The target is a four-helix bundle copper-binding protein from Flavobacteriaceae.

Target sequence: MKRKNLIQTLYDCAAHCLNCADKCLTEENLSDMINCIRLDRICASTCIAAANALSVDCPKEDVEKLIAYCEEICSKCGEECAQHENEHCFECAKACKNCAEECSKF

Starting nanobody, numbered sequentially rather than by an antibody scheme: QVQLQESGGGLVQPGGSLRLSCIASGRTFDINVMGWFRQVPGKERTFVSGIFWRDGTIYYVNSVKGRFTISRDRAKNTVYLQMNSLKPEDTAVYYCAASIGYSTEYYWGQGTQVTVSS

The two are predicted to dock like this:
Amino acid sequence: MKRKNLIQTLYDCAAHCLNCADKCLTEENLSDMINCIRLDRICASTCIAAANALSVDCPKEDVEKLIAYCEEICSKCGEECAQHENEHCFECAKACKNCAEECSKF
Amino acid sequence: QVQLQESGGGLVQPGGSLRLSCIASGRTFDINVMGWFRQVPGKERTFVSGIFWRDGTIYYVNSVKGRFTISRDRAKNTVYLQMNSLKPEDTAVYYCAASIGYSTEYYWGQGTQVTVSS
């Protein structure tokens, strides 16, 4: 399958973002986590859509704007998540940074 | 397969400074991120700062922004943490960590004690 590495990275990133959002709901200081949760959910949705689209044998121009947006939102999500000391937040930040890097190579 | 060696901890007064170093050895060619975590006895280890090895992207937890600076020397496979304006709440064992490729596992150093006390 063409683009297999990027597709797998996008699905993995989505899984990390969803897990991070879920774990943030159990934090004692939930109000501090709202931006993180929102960005996690936006990033996950976007990455899933991108991975789905890339799984279709399609011209690059049909998906390139979506992949560029994935790079942008993953970077933003990673920066937000890394501000929190929780280990699951940094795992998400790492996954988002890796995903943005792979998107940039598209 | 990666070994991490930390140094630079110690006792310092509030407002003081320390510089931590961590040298990576072994199979270092695929290091993705290196960074620092800290742990207070009886609590979970928490993230402090990390640097992505290839492009130099840096993350800091909010509580240390403006006071701590992470940097690297790629030639020496070394990461540094300059800690300024130290506070009693920074007292912890600081661990160097490295992640390889897309692995969720970290390699950890032995830890170095930082104590901020008057």
């Amino acid at each position: 399958m063409k683009r297999k590495n990027l597709i797998q990275t996008l699905y993995d990133c989505a899984a990390h973002c969803l897990n991070c959002a879920d774990k943030c709901l159990t934090e004692e200081n939930l109000s501090d986590m709202i931006n993180c949760i929102r960005l996690d959910r936006i990033c996950a949705s976007t990455c899933i859509a991108a991975a789905n689209a890339l799984s279709v044998d399609c011209p690059k121009e049909d998906v390139e704007k979506l992949i560029a947006y994935c790079e942008e939102i993953c970077s933003k999500c990673g920066e937000e998540c890394a501000q929190h000391e929780n280990e699951h937040c940094f795992e998400c930040a790492k996954a988002c940074k890796n995903c943005a890097e792979e998107c940039s190579k598209f | 397969q990666v070994q991490l060696q930390e140094s630079g901890g110690g006792l310092v007064q509030p407002g003081g400074s320390l510089r931590l170093s961590c040298i990576a050895s072994g199979r270092t060619f695929d290091i993705n991120v290196m960074g620092w975590f800290r742990q207070v006895p009886g609590k979970e280890r928490t993230f402090v700062s990390g640097i992505f090895w290839r492009d130099g992207t840096i993350y800091y937890v909010n509580s240390v922004k403006g006071r701590f600076t992470i940097s690297r020397d790629r030639a020496k496979n070394t990461v540094y943490l300059q800690m300024n304006s130290l506070k009693p709440e920074d007292t912890a064992v600081y661990y160097c960590a490295a992640s390889i490729g897309y692995s969720t596992e970290y390699y950890w150093g032995q830890g170095t004690q930082v104590t901020v006390s008057s």

All structures and binding outcomes here come from computation, and none from experiment.

## Variant 1

What does D55E, in CDR2, do to the starting nanobody?

Result: Predicted affinity falls. The binder's Asp55 forms a salt bridge with target Lys97. Glutamate keeps the charge but is one methylene longer, so the site may be sensitive to reach, though the variant has no reliable pose to confirm this. The starting design remains the incumbent, the best so far.

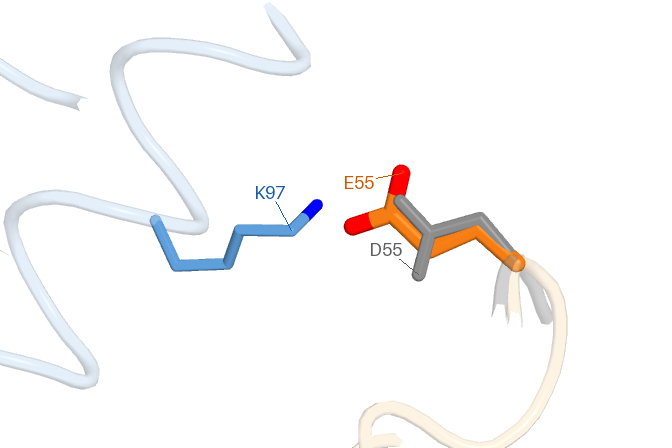
D55E beside target Lys97, overlaid on the earlier pose, with the old side chain gray, the new one orange and target residues blue. In every panel, a dashed line is a polar contact in that particular model; the text counts only contacts that most of the models share.

## Variant 2

How does F52R+Y59G+S99L, spanning CDR2 and CDR3, compare?

Result: The modelled interaction gets weaker. In the incumbent, Phe52 lies against target Lys94 and Lys97, Tyr59 covers target Gly78, Glu79, Ala82 and Ala93, and Ser99 grazes Lys94. The variant cannot be placed with confidence. Arginine near lysines and the removal of Tyr59's ring are both plausible costs.

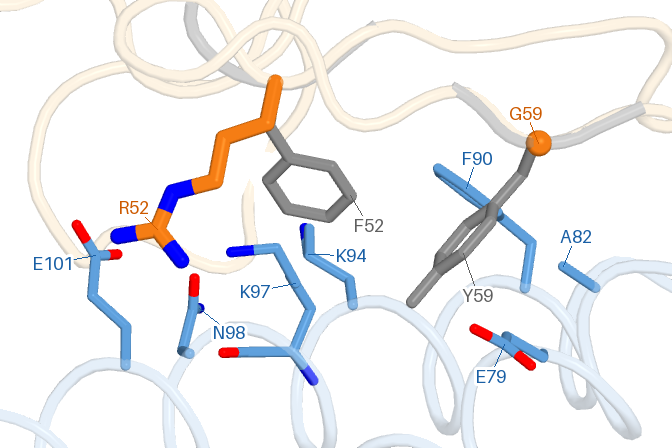
Y59G and F52R overlaid on the earlier pose, with target residues including Ala82, Lys94 and Lys97.

## Variant 3

What happens with T57Q in CDR2?

Result: This mutation lowers predicted affinity. The binder's Thr57 rests against target Lys97. A longer, more flexible glutamine may fit there less well than compact threonine, but its contacts are too uncertain to read.

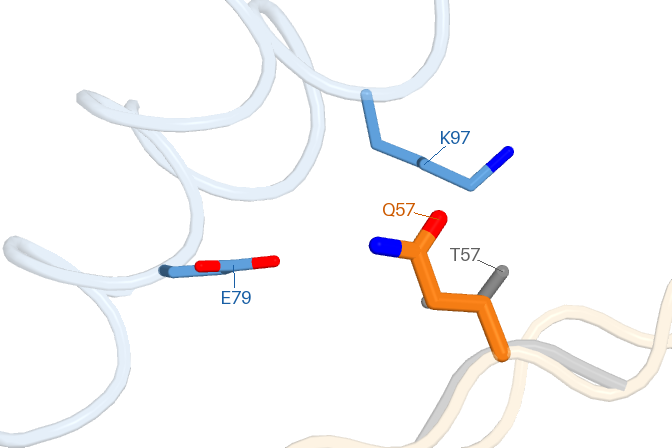
T57Q overlaid on the earlier pose, near target Glu79 and Lys97.

## Variant 4

What is the effect of S99R+Y102F+T104S, all in CDR3?

Result: Predicted affinity drops. The binder's Tyr102 contacts target Asn98 and hydrogen-bonds to target Glu102, while Ser99 and Thr104 only brush the surface. Phenylalanine lacks the hydroxyl for such a bond, and Arg99 would bring positive charge toward target Lys94. Either could matter, and no dependable pose emerges.

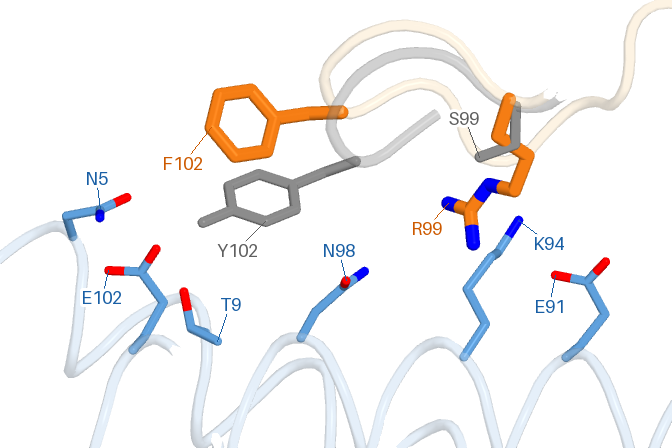
Y102F and S99R overlaid on the earlier pose, with target residues including Lys94, Asn98 and Glu102.

## Variant 5

Where does the CDR3 pair S99A+S103N lead?

Result: It leads to a weaker modelled interaction. The binder's Ser99 sits at the edge of target Lys94, and Ser103 hydrogen-bonds to that lysine through the backbone. Asparagine could in principle keep a backbone bond, so the old contacts do not explain the decline, and the new ones are uncertain.

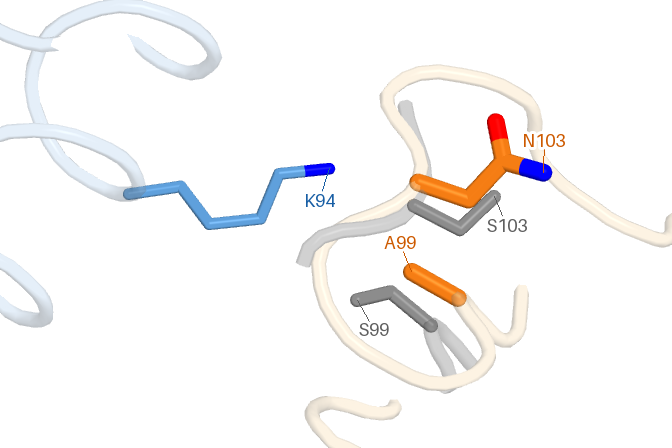
S103N and S99A beside target Lys94.

## Variant 6

How does the nanobody respond to F52M+R54H+Y102L, in CDR2 and CDR3?

Result: Its predicted affinity falls. The mutations remove the Phe52 ring from target Lys94 and Lys97, the arginine that pairs with target Glu101, and the tyrosine that hydrogen-bonds to target Glu102. Mostly neutral histidine is a poor partner for a salt bridge, but the pose is unresolved and no single cause stands out.

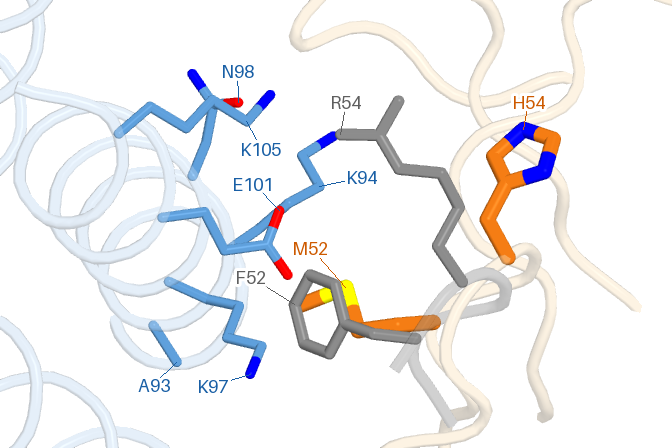
F52M and R54H with target residues including Lys94, Lys97 and Glu101.

## Variant 7

What comes of N32Y+S99D+I100K, in CDR1 and CDR3?

Result: Predicted affinity rises. The binder's Asn32 hydrogen-bonds to target Asn98, whereas Tyr32 both lies against that residue and bonds to its backbone. Asp99 turns a glancing contact with target Lys94 into a salt bridge. Position 100 makes no lasting contact as isoleucine or lysine.

Elsewhere, Tyr102 loses its bond to target Glu102, Ser103 loses its bond to Lys94, and Tyr106 leaves target Phe90. The new charge pair and aromatic contact probably outweigh these losses, though neither is tested alone. This variant becomes the incumbent.

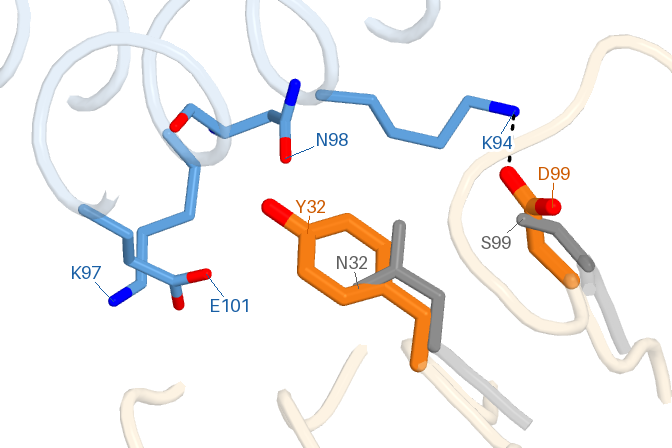
N32Y and S99D with target Lys94, Lys97, Asn98 and Glu101.

## Variant 8

How does T57A+D99N, in CDR2 and CDR3, fare against this incumbent?

Result: The modelled interaction gets much weaker, and the pose is uncertain. Alanine trims the side chain resting on target Lys97. Asparagine keeps the shape of Asp99 but loses the charge that pairs with target Lys94. That suggests the salt bridge matters, although T57A may share responsibility.

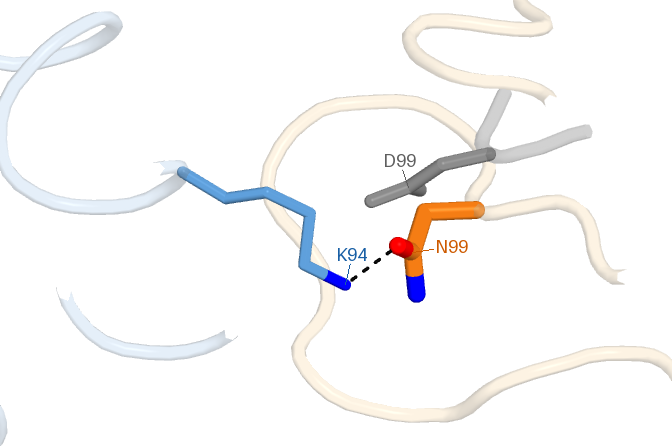
D99N beside target Lys94.

## Variant 9

What follows from F52L+T57S+Y102T, in the same loops?

Result: Predicted affinity falls sharply. The incumbent's Phe52 meets target Lys94 and Lys97, Thr57 meets Lys97, and Tyr102 now lies across Lys94, Ala95 and Asn98. Every replacement is smaller, so lost packing is a reasonable inference, though no trustworthy pose shows it.

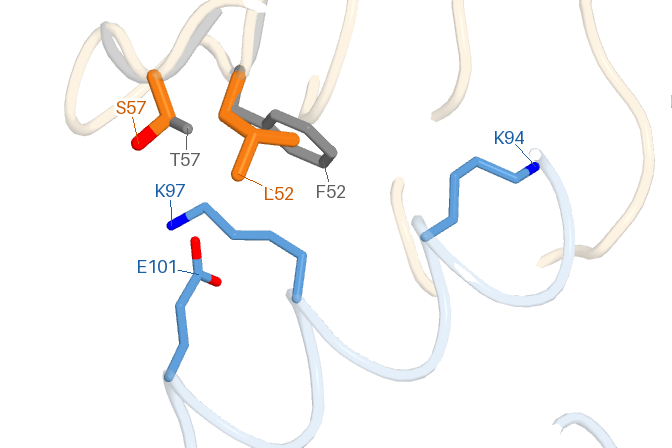
F52L and T57S overlaid on the earlier pose, with target Lys94, Lys97 and Glu101.

## Variant 10

What does Y102I do on its own in CDR3?

Result: The modelled interaction gets stronger. Ile102 touches the same target residues as the tyrosine: Lys94, Ala95 and Asn98. The binder's Ser103 gains a hydrogen bond to target His16, while framework Phe47 loses contact with target Ala82.

With the bond to target Glu102 already gone, a compact hydrophobic side chain may let the loop settle better. The earlier leucine and threonine here came with other mutations, so they are not clean comparisons. Y102I is carried forward.

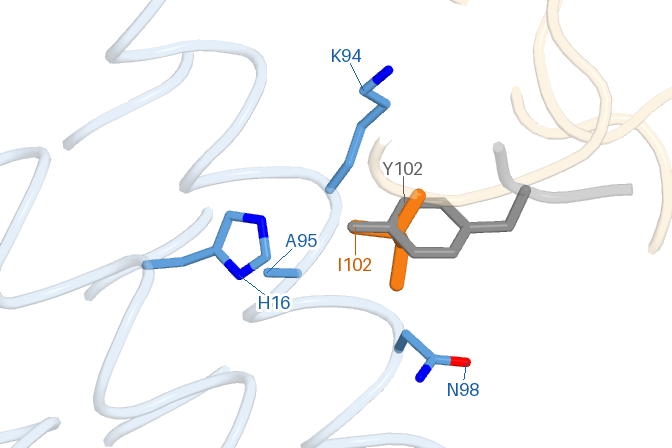
Y102I with the old binder overlaid on the new pose, near target His16, Lys94, Ala95 and Asn98.

## Variant 11

How does V33T+S103G, in CDR1 and CDR3, turn out?

Result: Predicted affinity goes up. The binder's Val33 contacts target Phe90, whereas the similarly shaped but more polar Thr33 contacts Lys94. Gly103 gives up serine's bond to target His16 and makes a backbone hydrogen bond with target Glu91.

Ile102 now reaches His16, and framework Phe37 meets target Glu87. Glycine's flexibility may permit this adjustment, but the credit belongs to the pair. Both mutations join the incumbent.

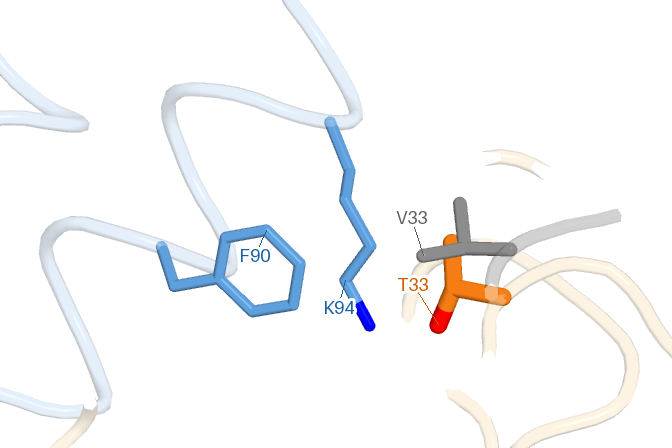
V33T with target Phe90 and Lys94.

## Variant 12

What about F52E+Y59D, both in CDR2?

Result: A large drop in predicted affinity follows, with no convincing pose. Phe52 lies along target Lys94 and Lys97, and Tyr59 now covers target Ala82, Phe90 and Ala93. Glutamate might seem to suit the lysines, but a ring can shelter their hydrocarbon stems. Aspartate at 59 would face a nonpolar patch, where burying a charge is probably costly.

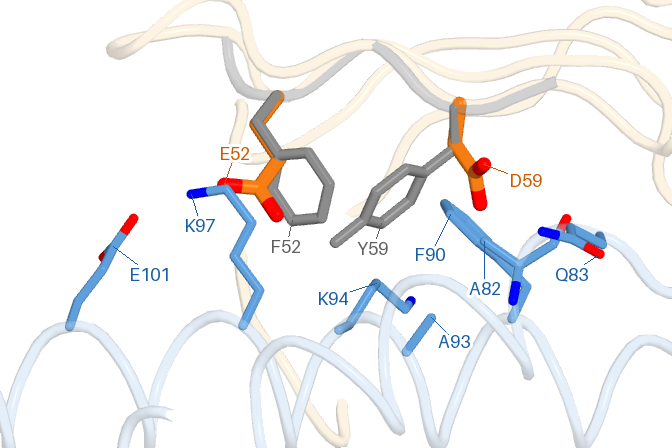
Y59D and F52E overlaid on the earlier pose, with target residues including Ala82, Phe90, Lys94 and Lys97.

## Variant 13

What happens when Y32A+F52I+G101P alters all three CDRs?

Result: The modelled interaction weakens greatly. Tyr32 now rests against target Lys94, as Phe52 does, and the binder's Gly101 skims the same residue. Losing both rings may uncover that lysine, and proline could restrict the CDR3 backbone. The placement is too doubtful to tell these effects apart.

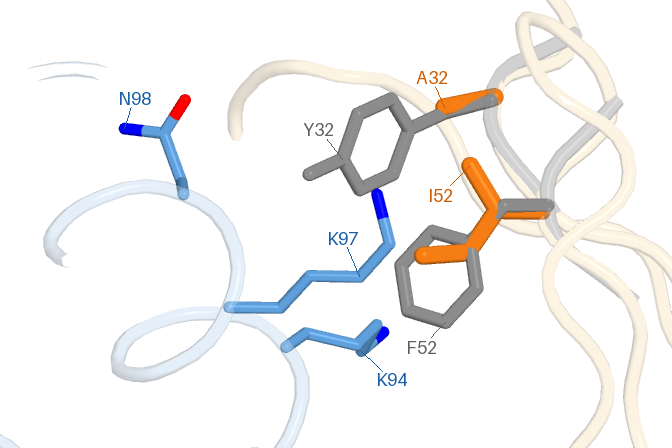
F52I and Y32A overlaid on the earlier pose, with target Lys94, Lys97 and Asn98.

## Variant 14

How does Y32F+D99V+G101K, in CDR1 and CDR3, compare?

Result: Predicted affinity is far lower, and the binding geometry is unclear. Phe32 retains a ring, but Val99 cannot form the salt bridge to target Lys94, and the binder's Lys101 adds positive charge nearby. Removing Asp99 also relieves its closeness to the like-charged target Glu91, but any benefit is evidently outweighed.

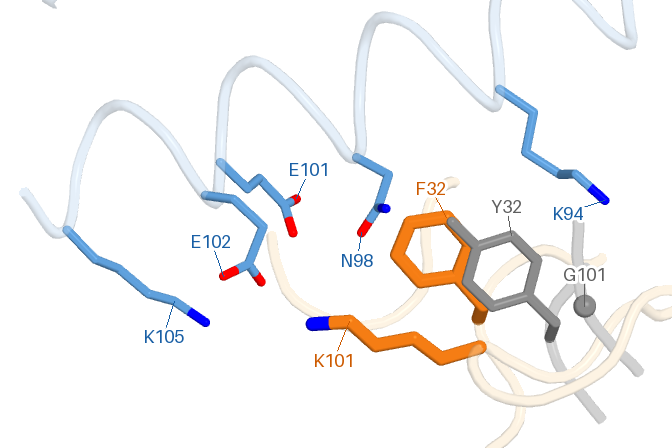
Y32F and G101K with target residues including Lys94, Asn98 and Glu101.

## Variant 15

What does T104E do in CDR3?

Result: Predicted affinity is essentially unchanged. Neither threonine nor glutamate keeps a consistent contact with the target, so the added charge seems to have no partner. The incumbent retains Thr104.

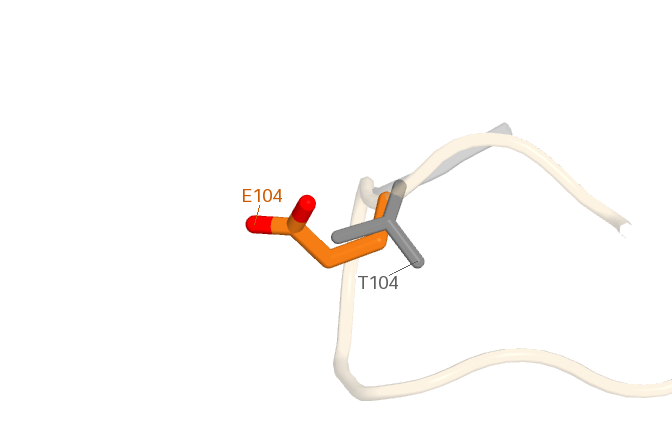
T104E, with no target residue near enough to draw.

## Variant 16

What is the outcome of Y32I+T33V+Y106K, in CDR1 and CDR3?

Result: The modelled interaction becomes far weaker. Tyr32 and Thr33 both lean on target Lys94, but Ile32 loses lasting contact and Val33 only brushes Phe90 and Lys94. The incumbent's Tyr106 lies against target Glu87 and Glu91 and hydrogen-bonds to Glu91 and Lys94.

Lys106 makes a salt bridge with Glu91, yet also sits near the positive Lys94. The new bridge apparently cannot offset that repulsion and the packing lost across the three positions.

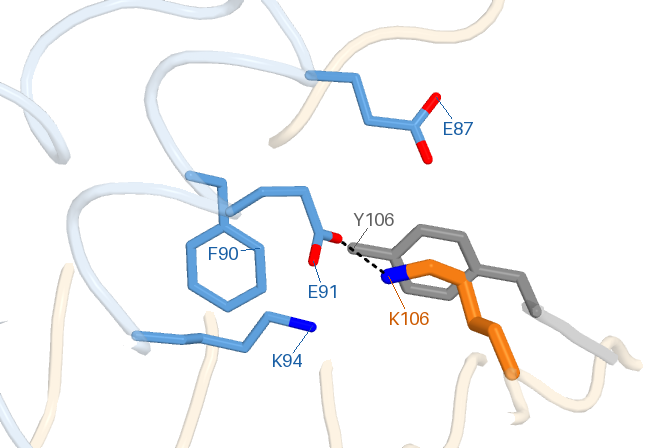
Y106K with target Glu87, Phe90, Glu91 and Lys94.

## Variant 17

Where does G103D, in CDR3, leave the design?

Result: The modelled interaction holds about level. Asp103 hydrogen-bonds to target His16 in place of glycine's backbone bond to target Glu91. The binder's Arg54 regains its salt bridge to target Glu101, while Phe37 leaves target Glu87. These trades seem to cancel, and Gly103 stays.

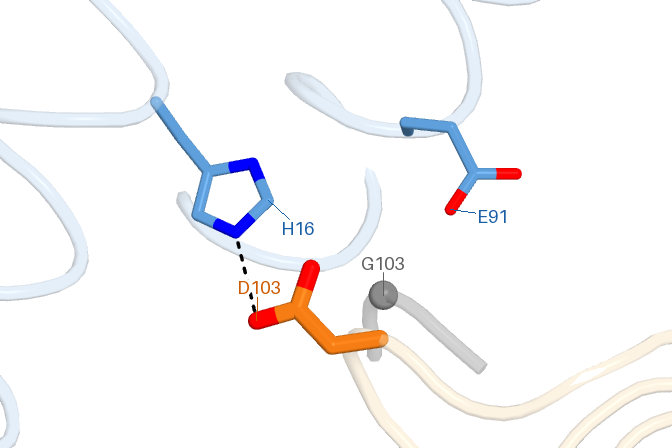
G103D with target His16 and Glu91.

## Variant 18

What does F29S do in CDR1?

Result: Predicted affinity hardly moves. Position 29 has no persistent target contact with either side chain, which probably explains the tolerance. The incumbent keeps Phe29.

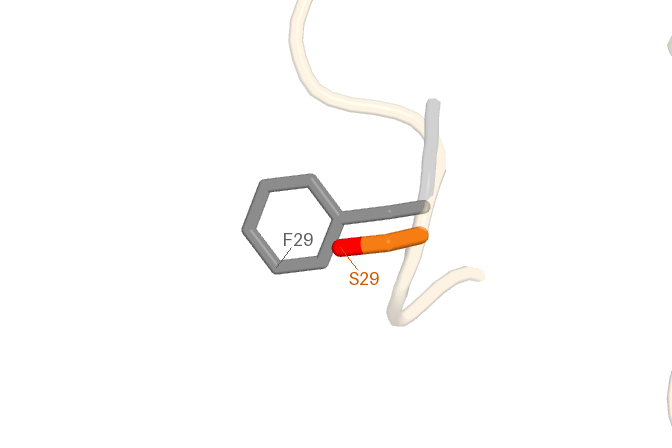
F29S, with no target residue close enough to show.

## The best design and what the target wants

The best design is variant 11, which carries N32Y+V33T+S99D+I100K+Y102I+S103G. Its predicted affinity is far above that of the starting nanobody, and its modelled interface is moderately confident.

Final sequence: QVQLQESGGGLVQPGGSLRLSCIASGRTFDIYTMGWFRQVPGKERTFVSGIFWRDGTIYYVNSVKGRFTISRDRAKNTVYLQMNSLKPEDTAVYYCAADKGIGTEYYWGQGTQVTVSS

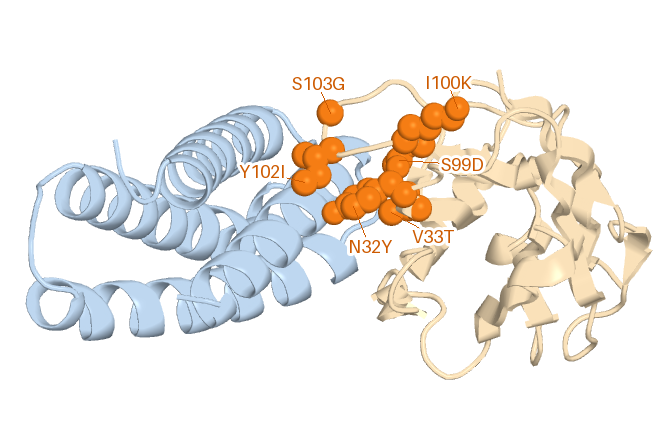
The final complex, with the target pale blue, the binder pale orange and side chains that differ from the start as orange spheres.

The predictions favor a binder that surrounds target Lys94 and Lys97 with both packing and negative charge. Lys94 is met by Tyr32, Thr33, Phe52, Ile102 and Tyr106, with Asp99 as its charge partner. Lys97 is met by Phe52 and Thr57 and paired with Asp55. Single mutations support aspartate over glutamate at 55, threonine over glutamine at 57, and isoleucine over tyrosine at 102.

The models also favor aromatic side chains at 32, 52, 59 and 106, although that evidence comes from combined mutations. Tyr59 covers the nonpolar patch of target Ala82, Phe90 and Ala93, while Tyr106 bridges target Glu91 and Lys94. Binder framework residues 37, 46, 47, 61 and 62, never mutated here, extend the interface across target Gln83 to Phe90, with backbone hydrogen bonds to Gln83 and Glu85.

Position 103 accepts glycine or aspartate about equally, and positions 29 and 104 tolerate the substitutions tried. The predictions argue against stripping the rings at 52 and 59, neutralizing Asp99, or placing positive charge beside target Lys94, even where it gains a salt bridge to a neighboring glutamate.